# Side-chain swaps in a nanobody against a CheY-like receiver domain

The target was a CheY-like response regulator receiver domain protein from Aureimonas.

Target sequence: MRILIVEDDALIAMDLEDIVQARTGAECLLAATVDQALAHVSQGVDFALLDVNLRPAGATSQPIAERLQAIGVRFAFVTANPDQIPANMRSVPHVQKPFHHSEIEKALPRTSGGNGGLPRYAKPEAGAWATSPRHQA

Starting nanobody, numbered sequentially along the chain: QVQLVESGGGVVQPGRSLRLSCAASGFPVRSYSMGWYRQAPGKQRELVAYIGKLGGRTRYADSVKGRFTISRDNSKNTMYLQMNSLKPEDTAVYYCARIDSGYSGGIYWGQGTQVTVSS

Here is the predicted structure of the unmutated complex.
Amino acid sequence: MRILIVEDDALIAMDLEDIVQARTGAECLLAATVDQALAHVSQGVDFALLDVNLRPAGATSQPIAERLQAIGVRFAFVTANPDQIPANMRSVPHVQKPFHHSEIEKALPRTSGGNGGLPRYAKPEAGAWATSPRHQA
Amino acid sequence: QVQLVESGGGVVQPGRSLRLSCAASGFPVRSYSMGWYRQAPGKQRELVAYIGKLGGRTRYADSVKGRFTISRDNSKNTMYLQMNSLKPEDTAVYYCARIDSGYSGGIYWGQGTQVTVSS
């Protein structure tokens, strides 16, 4: 499982990665910019944690969120500014900064037997869907 | 009141070692994710080492992996950066940092300690 973390403060990004890996054991992909995040999405991600505001000032994670919605990847916002979440995305789960690590854990997909996890099977073609991302561009 | 005080910087020859200390007050070091940043002249401040509160997991920038070790001593409420095999490109002001639990989105910084690696 591959989880994208979009956060432009390196210490906060490392803290989020530590929580995600301890809870899920997932491979974490870090991005500080929209371009870095979109490159990771093109290579395949299963879930994402997105700050709303990024550097430079005025940049937001909205293009990343729109891409994830378009390809059916679930995500949550992690932000100090939840009132800046786009109106058409207010149903997406969010965690407000500051956060206790348990709030991040509740927003993550479960790895087995829990609530709100990723499908372990589905209508997708066998093997091709459940193993490696085939998105490379 | 949160305070972070760095010490242990200095001038050393390439290939030598230094140990930086970060004495913390106002909070227990084991309860917060912490790190060391550095800022070379004319460059942006960069995170070089991280130690997490959950299990004490450590992370390093590629440029320092295998040479630098972050640790903490909870009984002395102090975080350390052991810097081995120092190179001229390690010359920077080193800052101890603690995450601010997220609400302000900020990081508490120390005053910095200068490390200069020159022959």
């Amino acid at each position: 499982m591959r989880i994208l973390i979009v956060e432009d403060d390196a210490l906060i990004a490392m803290d989020l990665e530590d929580i995600v890996q301890a809870r899920t054991g997932a491979e974490c992909l870090l991005a500080a910019t929209v371009d870095q995040a979109l490159a990771h999405v093109s290579q395949g991600v299963d879930f994402a944690l997105l700050d709303v505001n990024l550097r430079p000032a005025g940049a937001t994670s909205q293009p990343i969120a729109e891409r994830l919605q378009a390809i059916g990847v679930r995500f949550a916002f992690v932000t100090a500014n939840p009132d800046q979440i786009p109106a058409n995305m207010r149903s997406v789960p969010h965690v407000q900064k500051p956060f206790h690590h348990s709030e991040i854990e509740k927003a993550l997909p479960r790895t087995s037997g829990g609530n709100g996890g990723l499908p372990r099977y589905a209508k997708p073609e066998a093997g091709a869907w459940a193993t490696s991302p085939r998105h490379q561009a | 009141q949160v305070q972070l005080v760095e010490s242990g910087g200095g001038v050393v020859q390439p290939g030598r070692s230094l140990r930086l200390s970060c004495a913390a007050s106002g909070f227990p070091v084991r309860s917060y994710s912490m790190g060391w940043y550095r800022q070379a002249p004319g460059k942006q401040r960069e995170l070089v080492a991280y130690i997490g509160k959950l299990g004490g997991r450590t992370r390093y920038a590629d440029s320092v992996k295998g040479r630098f070790t972050i640790s903490r001593d909870n009984s002395k409420n102090t975080m350390y950066l052991q810097m081995n095999s120092l190179k001229p490109e390690d010359t920077a002001v080193y800052y101890c940092a603690r995450i601010d639990s997220g609400y302000s989105g900020g990081i508490y910084w120390g005053q910095g300690t200068q490390v200069t690696v020159s022959s």

All structures and outcomes here came from computation, with nothing measured in an assay.

## 1. K53R

The CDR2 swap K53R was predicted to be beneficial relative to the starting design. Lysine had only grazed target D15 and D18, whereas arginine formed a salt bridge with D15. Its broad guanidinium group probably met the carboxylate more readily. The swap was kept.

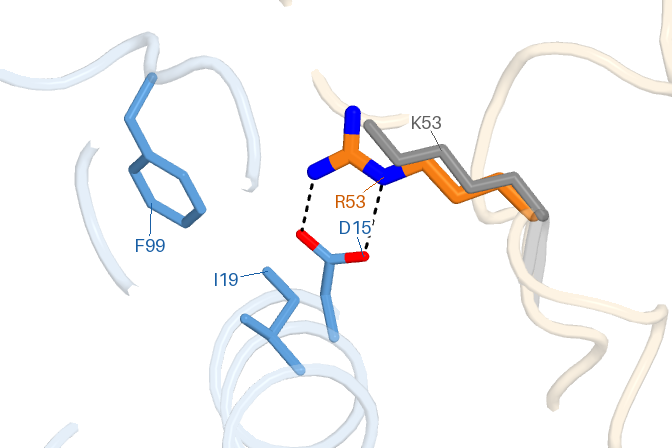
K53R near target D15, I19 and F99, with the old side chain in gray overlaid on the new pose, the new one orange and target residues blue. Dashes in these pictures mark polar contacts in a single prediction; the text follows the consensus of the predictions, so the two can differ.

## 2. D100E

In CDR3, D100E was predicted to be neutral and was not kept. Aspartate had lightly touched target P98; the pose shifted, and the longer glutamate found no lasting partner. There was apparently little to lose.

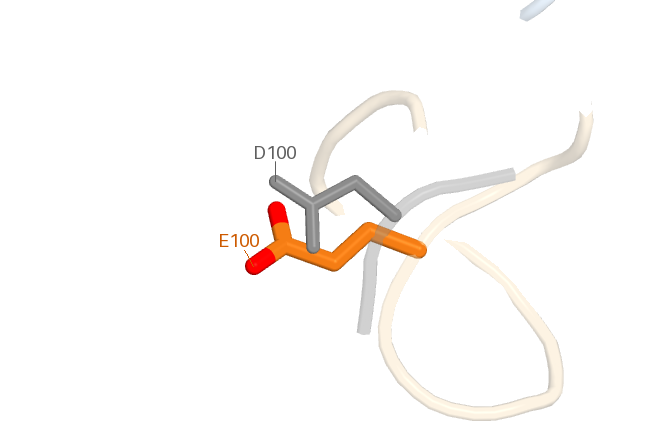
D100E, with no target residue close enough to draw.

## 3. G52S/G55N

The CDR2 pair G52S/G55N gave a predicted gain. Where glycine had brushed target D18, the serine hydrogen-bonded to it; position 55 made no stable contact before or after. As the pose shifted, binder R59 packed against target W129 and binder Y37 lost a hydrogen bond to target D9. The serine's bond was a plausible cause, but neither swap was tested alone. Both were carried forward.

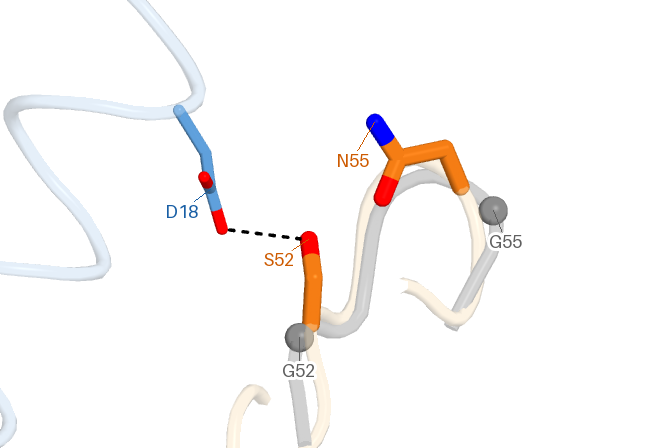
G52S/G55N, shown with target D18.

## 4. S101G

S101G, in CDR3, was expected to help and joined the best design so far. Serine had rested against target P98. Glycine gave up that contact, but the pose changed and binder D100 packed there instead. Glycine's backbone freedom may have let the loop settle more comfortably.

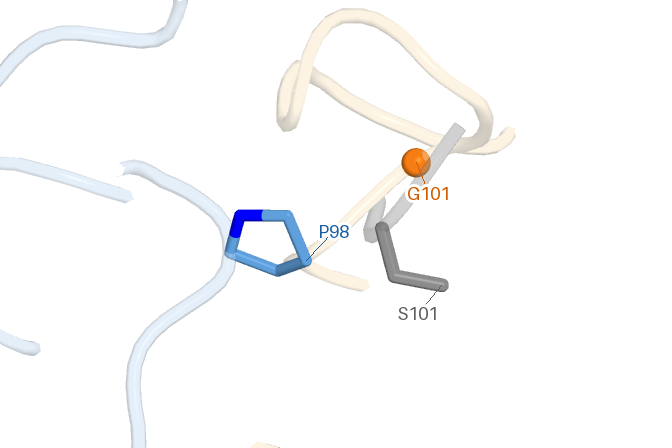
S101G beside target P98.

## 5. G106S

A large predicted loss followed G106S in CDR3, and it was discarded. Glycine's faint contact with target I12 disappeared, as did the packing of binder D100 against target P98. These small changes hardly explained the loss; the loop may have needed a conformation that favors glycine.

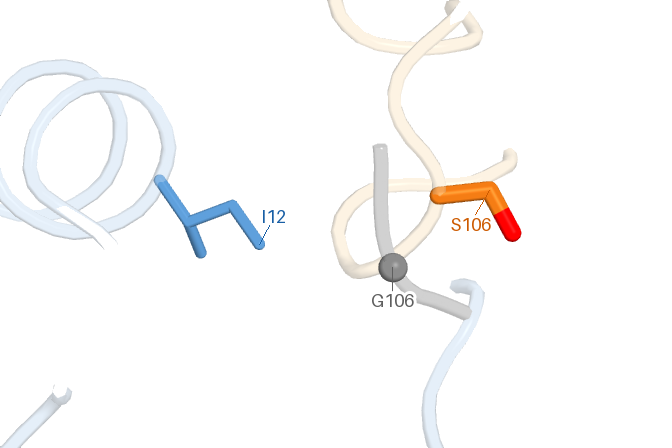
G106S beside target I12.

## 6. R53K

Restoring the CDR2 lysine with R53K was predicted to be strongly deleterious. The salt bridge to target D15 gave way to a glancing contact with target H101. In the shifted pose, binder G101 and Y103 gained contacts along target K97 to F99, while binder S33, D100 and I107 lost packing against target D15, P98 and L11, respectively. Arginine seemed to anchor the pose, and it stayed.

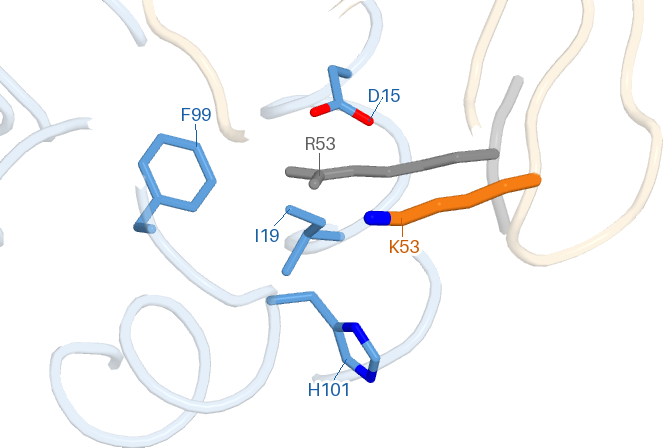
R53K with target D15, I19, F99 and H101.

## 7. I107F

The CDR3 variant I107F was expected to hurt badly and was dropped. Isoleucine had packed against target D9, L11 and I12, but phenylalanine kept only the first two. A flat ring probably fitted this largely nonpolar patch less closely than a branched chain.

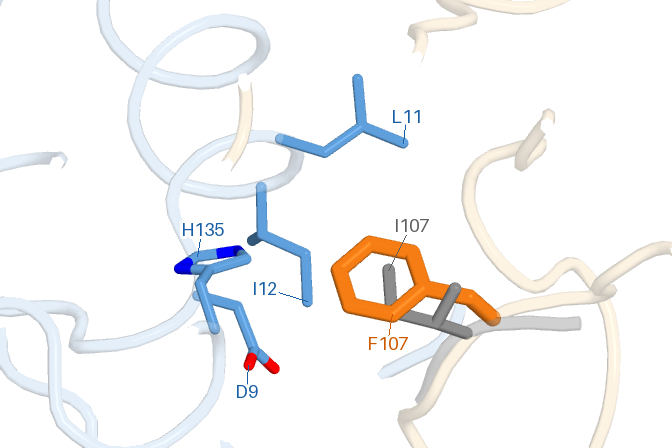
I107F with target D9, L11, I12 and H135.

## 8. R98Q/I99E

Together, R98Q/I99E in CDR3 produced a predicted loss, and neither was kept. Binder position 98 only skimmed target L11 either way. Glutamate preserved isoleucine's packing against target I12 and D15 but brought a negative charge close to D15. Repulsion was a likely cause, though the paired swaps could not be separated.

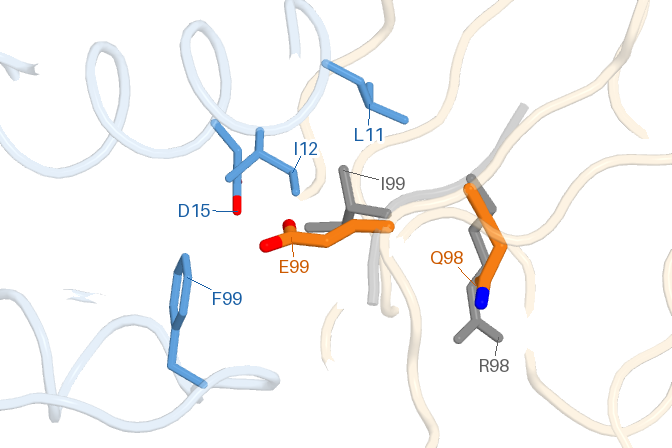
R98Q/I99E with target L11, I12, D15 and F99.

## 9. G105W

G105W, also in CDR3, was rejected as a large predicted loss. Glycine had lightly touched target I12, K97 and P98; after a pose shift, tryptophan merely brushed target A80, K97 and P98. The bulky ring gained no firm packing and may have distorted the loop.

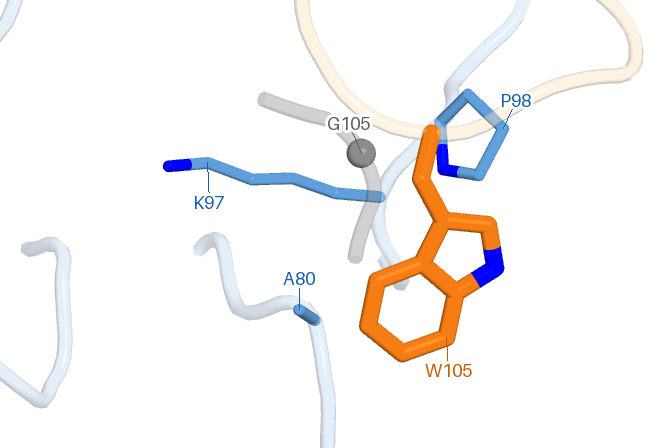
G105W near target A80, K97 and P98.

## 10. L54F/S104G

Combining CDR2 and CDR3 swaps in L54F/S104G was predicted to be highly deleterious. Phenylalanine retained leucine's packing against target D18, I19 and H101, while glycine lost serine's slight contacts with target A80 and K97. Binder R57 also lost its hydrogen bond to target Q21. The contacts did not reveal which swap mattered more, and both were dropped.

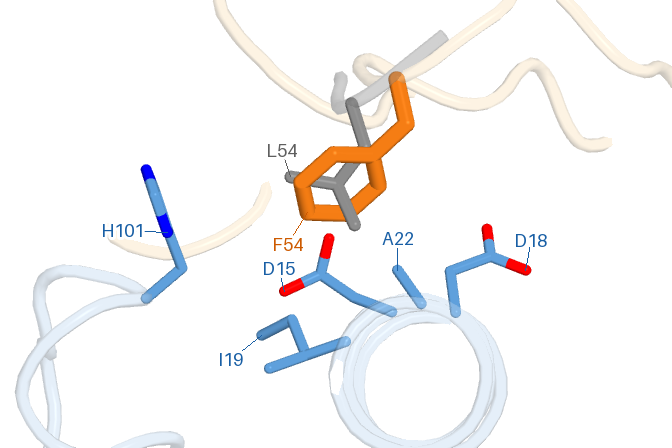
L54F among target D15, D18, I19, A22 and H101.

## 11. L54Y

L54Y in CDR2 brought a large predicted loss, so leucine remained. Tyrosine kept contact with target H101 and hydrogen-bonded to target E105, but no longer packed against D18 or I19. The pose moved, and binder D100 lost its packing against target P98. The new bond apparently could not replace leucine's fit against the helix.

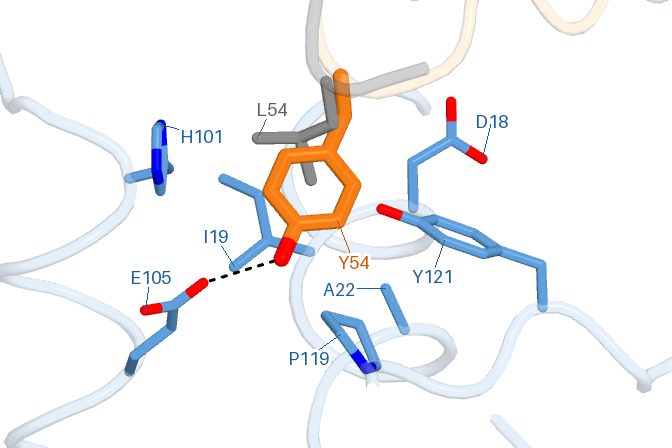
L54Y with target D18, I19, A22, H101, E105, P119 and Y121.

## 12. R53W

The CDR2 swap R53W was expected to hurt severely and was set aside. Tryptophan hydrogen-bonded to target D15 and H101 and packed against the latter, but could not form arginine's salt bridge. With the pose altered, binder L54 and D100 lost packing against target I19 and P98, respectively. Given lysine's result, both charge and shape probably mattered here.

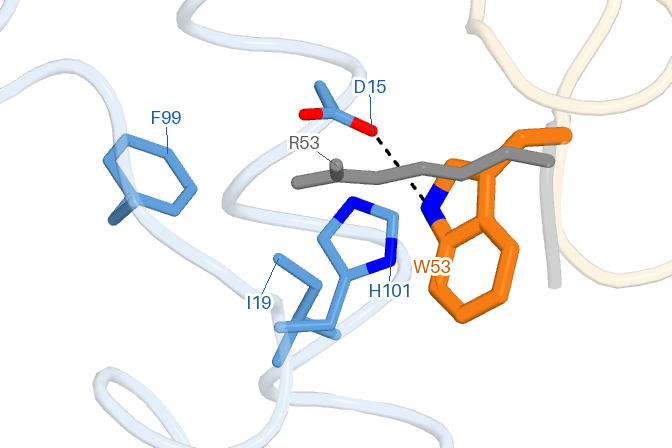
R53W among target D15, I19, F99 and H101.

## 13. S52V

For S52V in CDR2, the predicted loss was large, and serine stayed. Valine lacks the hydroxyl that had bonded to target D18. However, this variant could not be placed reliably on the target, leaving any structural explanation tentative.

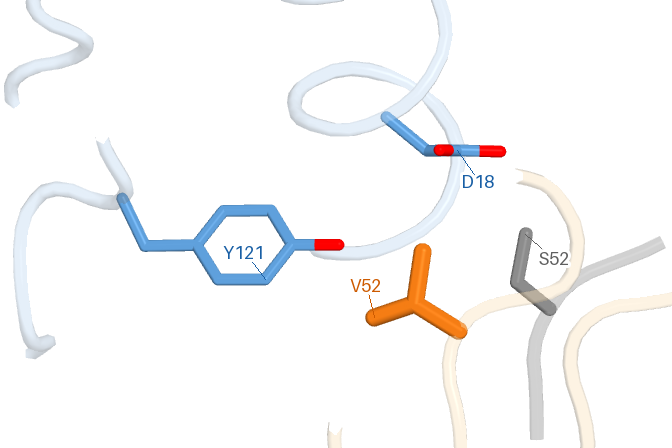
S52V with target D18 and Y121.

## 14. D100G

Removing a CDR3 side chain with D100G was predicted to be neutral, leaving the best design so far unchanged. Packing against target P98 dwindled to a light touch, suggesting that this contact was dispensable.

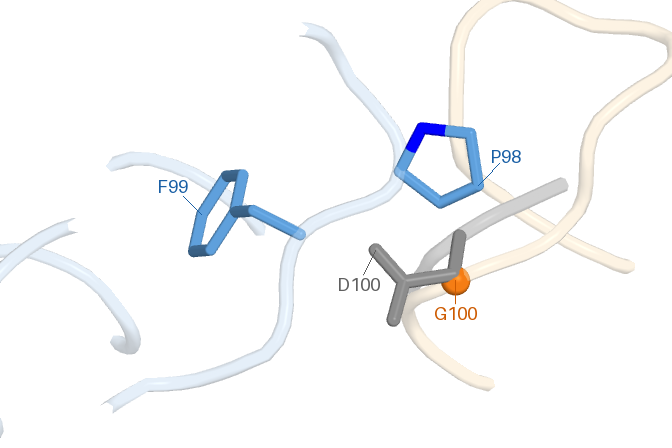
D100G near target P98 and F99.

## 15. R53S/D100V

R53S/D100V, spanning CDR2 and CDR3, was predicted to be strongly deleterious and was not adopted. The pose shifted and the salt bridge vanished, with serine only grazing target D15 and H101. Valine scarcely reached target P98, where aspartate had packed. Earlier variants pointed to the missing arginine, although valine's effect was not isolated.

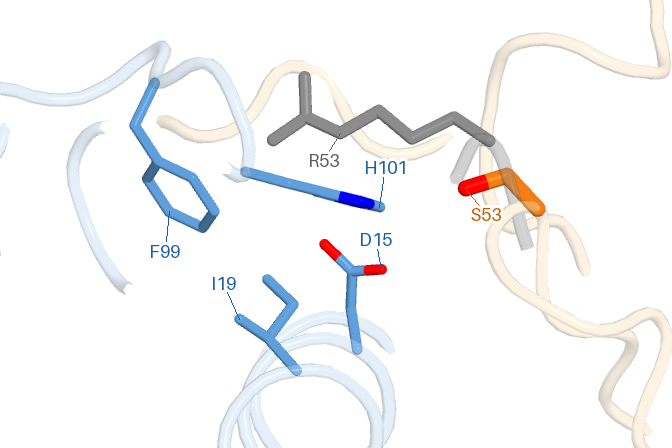
R53S with target D15, I19, F99 and H101.

## The resulting design

The best design overall was variant 4, carrying G52S/K53R/G55N/S101G. It showed a large predicted gain over the start, with moderate confidence in its modelled interface.

Final sequence: QVQLVESGGGVVQPGRSLRLSCAASGFPVRSYSMGWYRQAPGKQRELVAYISRLNGRTRYADSVKGRFTISRDNSKNTMYLQMNSLKPEDTAVYYCARIDGGYSGGIYWGQGTQVTVSS

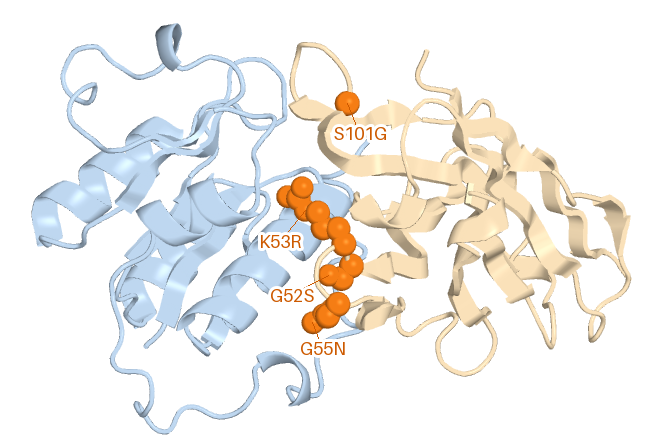
The final complex, with the target pale blue, the binder pale orange and side chains that differ from the start as orange spheres.

## What this target wants

The predictions favored polar and positive partners for the target's acidic helix. Binder R53 and S33 engaged target D15, binder Y50, S52 and R57 engaged D18, and binder R59 paired with E17. Of these, only positions 52 and 53 were varied, favoring a small hydroxyl side chain and arginine, respectively.

For packing, the predictions favored branched aliphatic side chains: binder L54 against target I19, I99 against I12, and I107 against L11 and I12. Framework residues Y37, L47 and A61 added untested contacts. In CDR3, glycine was preferred at 101, 105 and 106, while position 100 tolerated glutamate or glycine.

The predictions argued against replacing binder R53, putting aromatic rings at 54 or 107, or enlarging 105 or 106. Less certainly, they also disfavored removing the hydroxyl at 52 or placing an acid at 99, beside target D15.